Biochemist: A tryptophan on a target helix, ringed by nanobody side chains, marks this site on a ParB/Sulfiredoxin domain-containing protein.

The target reads: MAYQEYGSTFVHDGKVYHLNDFLRRSETLPVKTVPLKDFEWLLAYAVEEDKDRIKRADYSFPLLITEWEGEWVIIDGWHRFLKAHWDGQSALNVKVIPTDWFKGKGRPFKLKGYRNRVT

The starting nanobody reads: QVQLVESGGGLVQAGGSLRLSCAASESISSYLSMGWFRQAPGPEREFVATIHLDNGNTYYRNSVKGRFTISRDNAKNTVYLQMNNMKPEDTAVYYCAAFDRPLGGFFDRKKYWGQGTQVTVSS

The predicted pose of the binder on its target:
């Protein structure tokens, strides 16, 4: 299993977070344009492709990203990224989640629970 | 941990072809994916291509799509990059990479790197 978006939760750096909390807070964040090439390494973690979900994706809506260990990672918008890549776009519209938003938050990730949501 | 050894680099004229090989010291089927990155002077390493080792799916940087083909031979524990119609902008050190399976689908994103092989495209 690689990079996936699940319901109202997501996993980041070993902890589970509620996506809706981050979406609500992100309303005040500016939209930025980031080169698509900065995300292409994430294709190494593509496991399954839901072609219909990719086709329905609309990358006019900004992705949520954050910095992790010197790399950009996608919090929300995985299928928008894949569609933009397929379409040959050069850039993505994003909102950058500050890393301090994760401080003291999230619940410890349990491998069994995460695997159940993925499979 | 795995050792990755690249070979096949060298000097080629524009429009020419090269084939890179990456031999792994252990079974490549134990990894999520393997792939190729490259680094020209100055810029950071850029993604070139990856192959998912369970299902054979491939992904390419858009600028090489249609010119480069990644493939694998599980019996030889080797991944290949066939580079056709090469351009001066393809000049770089090419690194083989292996990507470990993420724990629970999350982010122990261990990467293993080869030492690199120089590819130079003259005009």
């Amino acid at each position: 299993m690689a990079y996936q978006e699940y319901g109202s939760t997501f996993v980041h750096d070993g902890k589970v977070y509620h996506l809706n909390d981050f979406l609500r807070r992100s309303e005040t964040l500016p939209v930025k344009t980031v080169p698509l090439k900065d995300f292409e390494w994430l294709l190494a973690y593509a496991v399954e492709e839901d072609k219909d979900r990719i086709k329905r994706a609309d990358y006019s809506f900004p992705l949520l990203i954050t910095e992790w260990e010197g790399e950009w990672v996608i919090i929300d918008g995985w299928h928008r990224f894949l569609k933009a890549h397929w379409d040959g776009q050069s850039a993505l519209n994003v909102k950058v989640i500050p890393t301090d938003w994760f401080k003291g938050k999230g619940r410890p990730f349990k491998l069994k629970g995460y695997r159940n949501r993925v499979t | 941990q795995v050792q990755l050894v690249e070979s096949g680099g060298g000097l080629v004229q524009a429009g020419g072809s090269l084939r890179l090989s990456c031999a792994a010291s252990e079974s490549i089927s134990s990894y999520l994916s393997m792939g190729w990155f490259r680094q020209a002077p100055g810029p950071e390493r850029e993604f070139v291509a990856t192959i998912h080792l369970d299902n054979g799916n491939t992904y390419y940087r858009n600028s090489v799509k249609g010119r480069f083909t990644i493939s694998r031979d599980n019996a030889k524990n080797t991944v290949y990059l066939q580079m056709n119609n090469m351009k001066p902008e393809d000049t770089a050190v090419y690194y083989c990479a292996a990507f470990d399976r993420p724990l629970g689908g999350f982010f122990d994103r261990k990467k293993y790197w080869g030492q690199g092989t120089q590819v130079t495209v003259s005009s």

Structural biologist: Every structure here, and every verdict on binding, is computed rather than measured. Numbering runs sequentially along each chain, without an antibody scheme.

Biochemist: In the binder, CDR2's Thr50 touches target Leu43 and Ala44. In CDR3, Phe99 touches target Ala44 and Tyr45, and Phe107 target His12 and Trp68. Assume T50K/F99L/F107L is introduced. Is binding predicted to drop?

Structural biologist: Yes, sharply. No reliable pose emerges, though lysine plausibly fits poorly against that nonpolar patch.

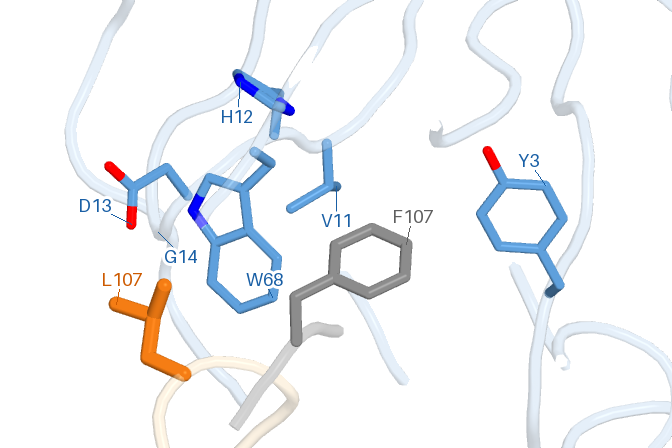
F107L overlaid on the earlier pose, with the old side chain gray, the new orange, and target residues including His12 and Trp68 blue. These views use one predicted model apiece and draw its polar contacts as dashes; the text goes by what most predictions agree on, which may be fewer bonds.

Biochemist: In CDR3, Gly104 grazes target Phe109, while Lys111 meets target Trp41 and Glu71. Is predicted binding lower or higher after G104R/K111R?

Structural biologist: Higher, making this the current lead. Arg104 reaches target Tyr114, and Arg111 keeps the salt bridge to Glu71. The added packing may help.

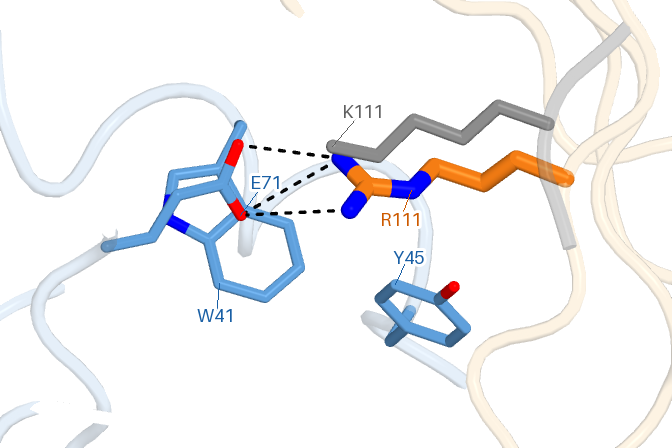
K111R beside target Trp41, Tyr45 and Glu71.

Biochemist: CDR2's Tyr59 lies against target Leu43 and Ala46 and hydrogen-bonds to Glu49. Binder Phe107 now touches target Tyr45, and CDR3's Arg109 target Trp41 and Trp68. Is Y59V/F107L/R109K a predicted affinity gain?

Structural biologist: No, a large loss. The pose shifts, Val59 keeps only Leu43, Lys109 only Trp68, and Leu107 hardly engages. The smaller side chains probably cover too little surface.

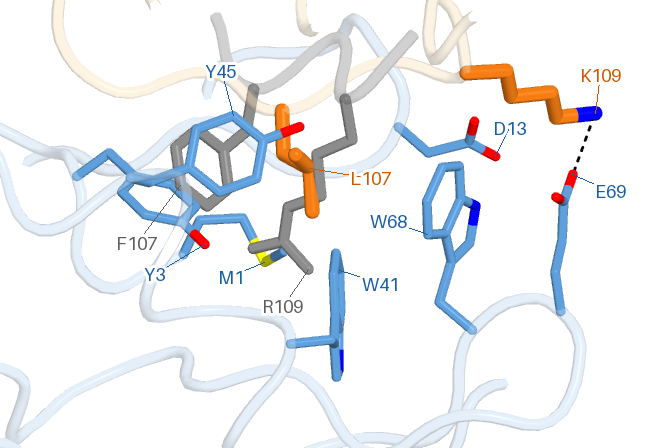
R109K and F107L near target Trp41, Tyr45 and Trp68, with the old binder overlaid on the new pose.

Biochemist: Is F99L/R109K, at those same contacts around target Tyr45 and Trp41, predicted to bind worse than the current lead?

Structural biologist: Yes, worse. Both residues keep their partners, but the binder shifts and its Phe107 leaves target Tyr45, so the cost may be indirect.

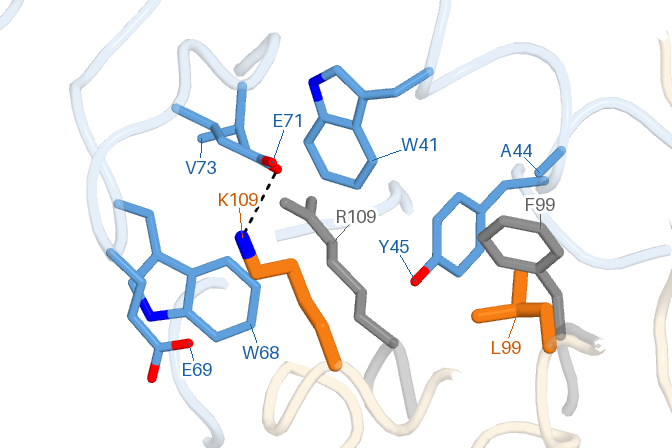
R109K and F99L among target Trp41, Ala44, Tyr45 and Trp68.

Biochemist: Met34 in CDR1, and Asp54 and Asn57 in CDR2, make no lasting target contact. With M34V/D54S/N57I, is binding predicted to drop?

Structural biologist: No, it's predicted to rise, and these mutations carry forward. Ile57 rests against target Glu49, and binder Tyr59 gains a hydrogen bond to the target's Ala46 backbone. Val34 and Ser54 still lack steady contact, but could contribute indirectly.

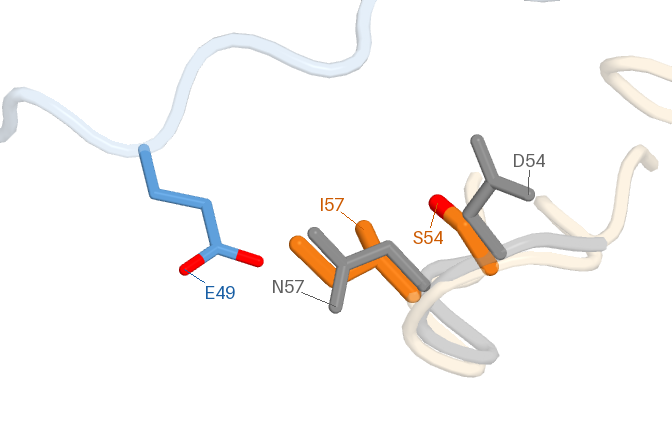
N57I and D54S with target Glu49.

Biochemist: CDR1's Ser33 hydrogen-bonds to the target backbone at Ala44, and CDR2's His52 does so at Leu43 and Ala46. Binder Ile57 touches target Glu49. Is modelled binding lower or higher after S33G/H52W/I57F?

Structural biologist: Much lower, with no dependable pose. Glycine lacks serine's hydroxyl, and tryptophan may be too bulky so near the target backbone.

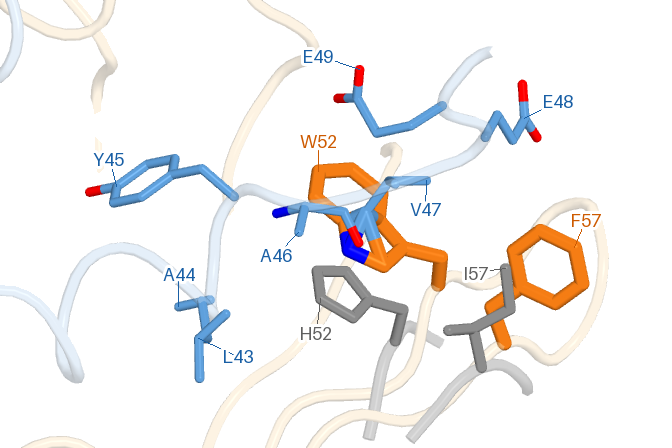
H52W and I57F along target Leu43 through Glu49.

Biochemist: CDR1's Leu32 touches target Tyr45 and Val47. Binder Arg109 lies against target Trp41 and Trp68 and pairs with Glu71. Does L32V/R109L improve predicted affinity?

Structural biologist: No, it reduces it. Val32 loses Val47, and Leu109 trades arginine's partners for Tyr45, which perhaps fails to repay the losses.

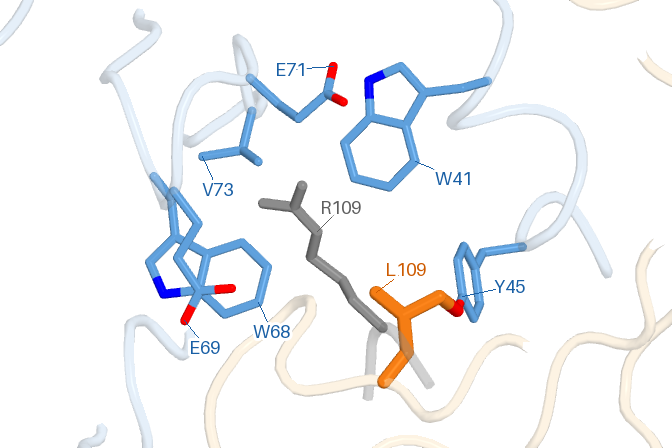
R109L among target Trp41, Tyr45, Trp68 and Glu71.

Biochemist: In CDR3, Leu103 touches target Leu111 and Tyr114, Phe106 has no steady partner, and Arg109 sits as before. Is L103E/F106P/R109A expected to bind worse than the current lead?

Structural biologist: No, better, and it takes over. Glu103 only brushes Leu111, but Pro106 meets target Tyr3 and Val11, and Ala109 target Tyr45. Binder Arg104 now bonds backbone to backbone with target Asp13 and Gly14. Proline's rigidity and alanine's small size may together let the loop settle differently.

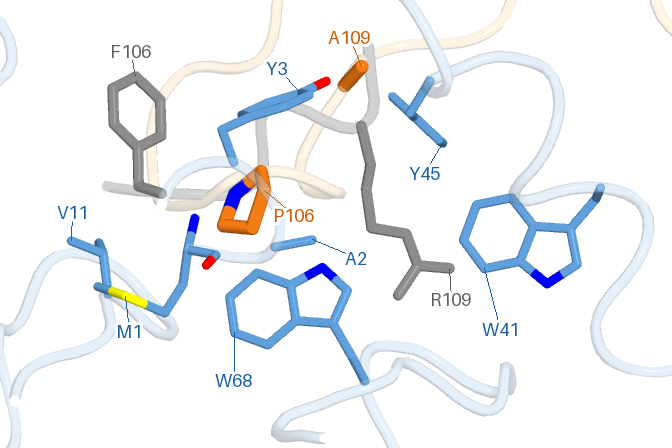
F106P and R109A with target Tyr3, Val11 and Tyr45.

Biochemist: Binder Ser33 and Tyr59 hydrogen-bond to the target backbone, and CDR3's Pro102 touches target Tyr45. Assume S33G/Y59P/P102Y is introduced. Does predicted binding drop?

Structural biologist: Yes, steeply, and no trustworthy pose remains. Both hydroxyls at those backbone contacts disappear, and proline might distort CDR2.

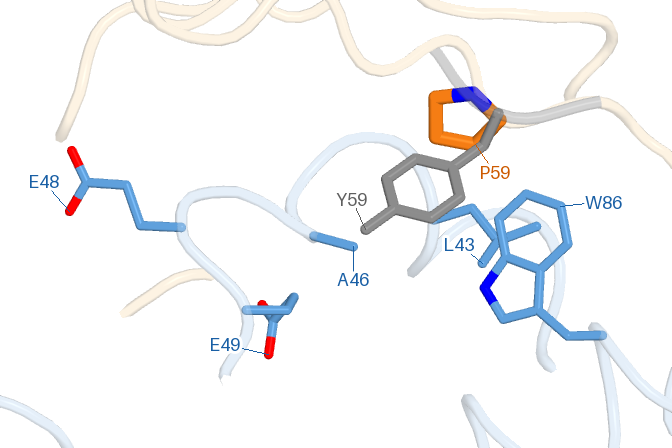
Y59P near target Leu43, Ala46 and Glu49.

Biochemist: Binder Phe99 covers target Ala44 and Tyr45, while Arg104 adds a salt bridge with target Asp13 to its backbone bonds. Lower or higher after F99Y/R104P?

Structural biologist: Far lower, by prediction, with the placement uncertain. Proline cannot donate a backbone hydrogen bond, and tyrosine's hydroxyl may crowd the helix. Either could be responsible.

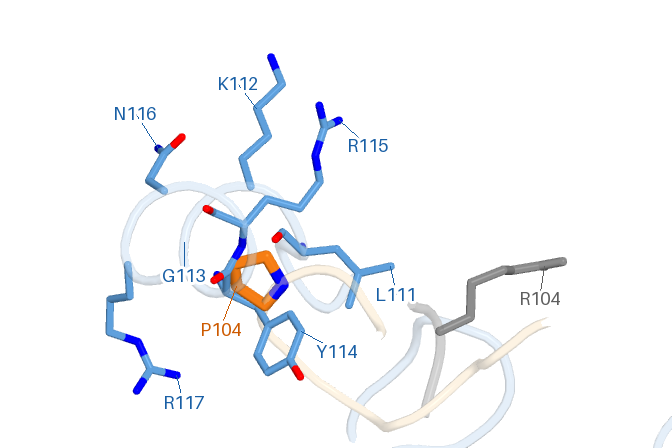
R104P overlaid on the earlier pose, with target Leu111, Tyr114 and Arg115.

Biochemist: Binder Pro106 touches target Tyr3 and Val11, while Tyr59 and Phe99 sit around target Leu43 to Ala46. Is Y59F/F99M/P106L a computed gain in affinity?

Structural biologist: No, affinity falls. Phe59 and Met99 keep the packing, but the hydrogen bond to Ala46 goes, and Leu106 moves to target Tyr45. Losing the hydroxyl or proline's contacts may explain it.

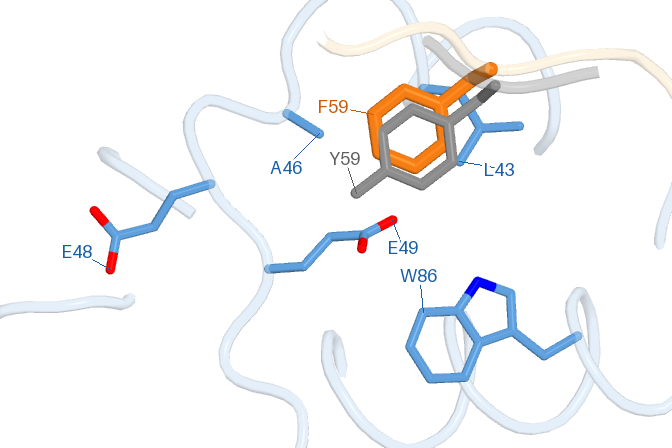
Y59F beside target Leu43 and Ala46.

Biochemist: Y59R/P102L changes the binder's contacts with target Leu43, Ala46 and Tyr45. Is it predicted to bind worse than the current lead?

Structural biologist: Yes, worse. Both residues keep their partners, and Arg59 even gains a salt bridge to target Glu49. The cost may lie elsewhere: binder Glu44 loses target Lys37, Thr50 loses target Leu43, and Phe107 loses its backbone hydrogen bond to target Tyr45.

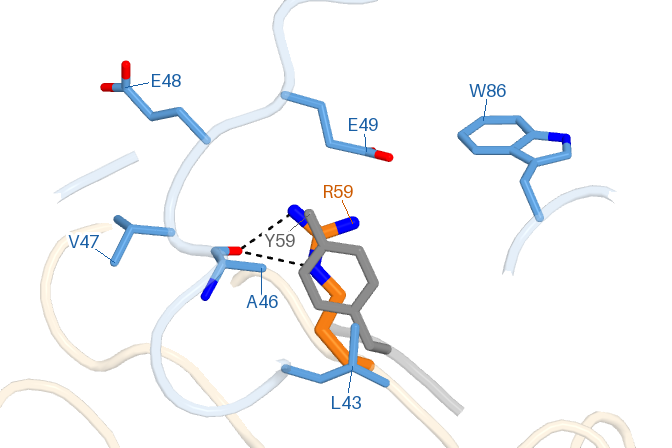
Y59R with target Leu43, Ala46 and Glu49.

Biochemist: CDR3's Gly105 skims target Val11, between Arg104 on target Asp13 and Pro106 on target Tyr3 and Val11. With R104K/G105V/P106A, is binding predicted to drop?

Structural biologist: Yes. Val105 gains target His12 and Trp68, and Lys104 keeps the backbone bonds, but the salt bridge goes and Ala106 makes only glancing contact. Those losses apparently outweigh the gain.

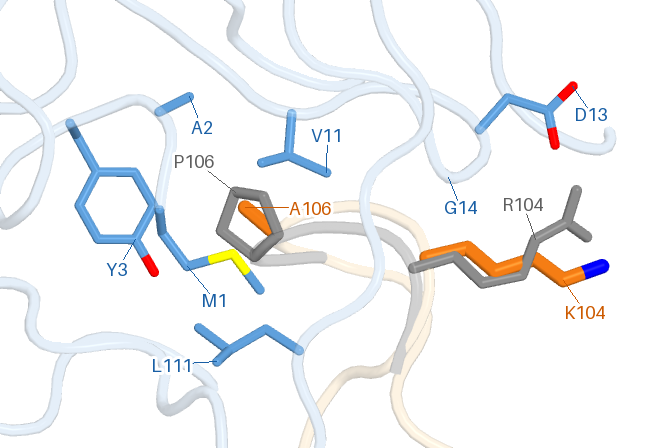
R104K and P106A with target Tyr3, Val11, Asp13 and Gly14.

Biochemist: Binder His52 bonds to the target's Leu43 and Ala46 backbone. Binder Phe107 now nestles among target Leu42, Tyr45, Val73, Ile74 and Trp78. Is predicted binding lower or higher after H52Y/F107I?

Structural biologist: Much lower. Tyr52 bonds to target Ala44 instead, and Ile107 reaches only target Trp41, Leu42 and Tyr45. Altered hydrogen bonding and an underfilled pocket are both plausible causes.

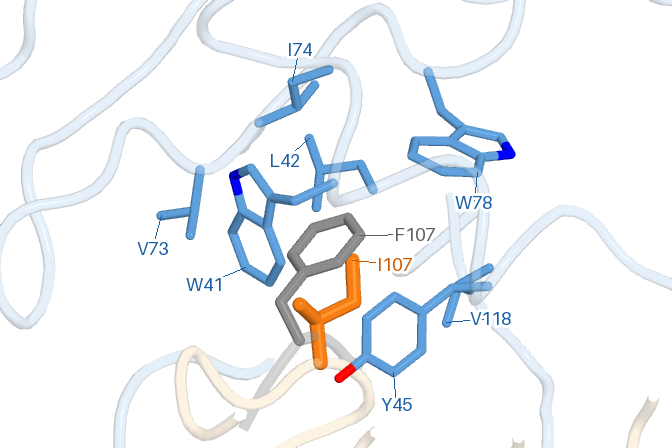
F107I among target Leu42, Tyr45, Val73, Ile74 and Trp78.

Biochemist: Binder Arg104 holds target Asp13 and Gly14, Pro106 target Tyr3 and Val11, and Ala109 target Tyr45. Does R104G/P106F/A109R raise expected affinity?

Structural biologist: No, it lowers it. Gly104 and Phe106 scarcely reach the target, while Arg109 meets target Trp68. Binder Phe107 loses target Tyr45 and Ile74, suggesting a loosened loop.

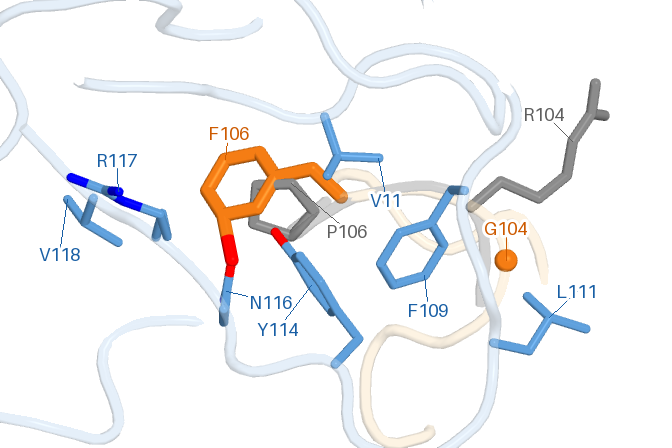
P106F and R104G with target Val11, Phe109 and Leu111.

Biochemist: V34M/R104G/A109R changes those same contacts with target Asp13, Gly14 and Tyr45, plus binder Val34, which has no steady partner. Is predicted binding worse than the current lead's?

Structural biologist: Yes, far worse. Met34 still lacks a partner and Gly104 only grazes the surface. Arg109 forms salt bridges with target Glu69 and Glu71, yet binder Phe107 loses target Tyr45 and Tyr59 its bond to target Ala46. Charge pairs seemingly cannot replace that fit.

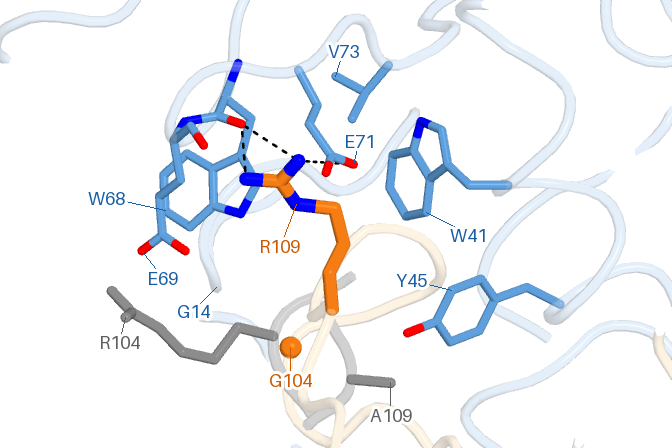
R104G and A109R with target Gly14, Trp68, Glu69 and Glu71.

Biochemist: Which design comes out best overall?

Structural biologist: The one combining G104R/K111R, M34V/D54S/N57I and L103E/F106P/R109A. It has a confidently modelled interface and is predicted to bind far better than the start.

Its sequence is: QVQLVESGGGLVQAGGSLRLSCAASESISSYLSVGWFRQAPGPEREFVATIHLSNGITYYRNSVKGRFTISRDNAKNTVYLQMNNMKPEDTAVYYCAAFDRPERGPFDAKRYWGQGTQVTVSS

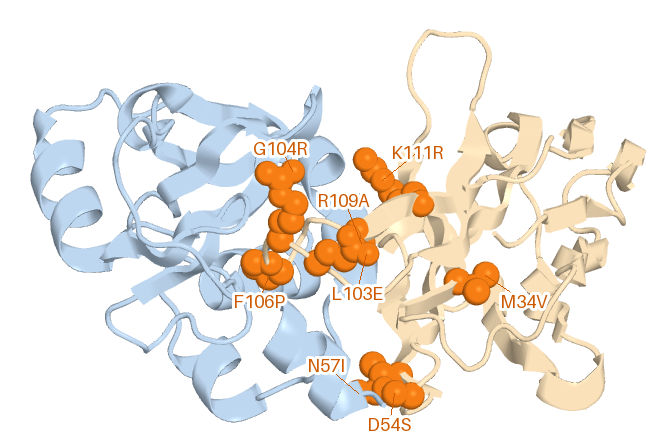
The final complex, with the target pale blue, the binder pale orange, and side chains changed from the start as orange spheres.

Biochemist: So what does this target want from a binder?

Structural biologist: The predictions favor nonpolar cover for the target's Trp41 to Val47 stretch, from binder Leu32, Phe37, Phe47 and Phe99, with Ser33, His52, Asn55 and Tyr59 hydrogen-bonding to its backbone. Framework Glu44 and Arg61 complement target Lys37 and Glu40.

In CDR3, they favor arginine at 104 against target Asp13, proline at 106, phenylalanine at 107 in the hydrophobic pocket, and a small residue at 109. They disfavor enlarging binder His52, replacing Tyr59 or Phe99, stripping Ser33's hydroxyl, and gaining salt bridges at the expense of packing. Every trial combines mutations, so each single-position preference remains an inference.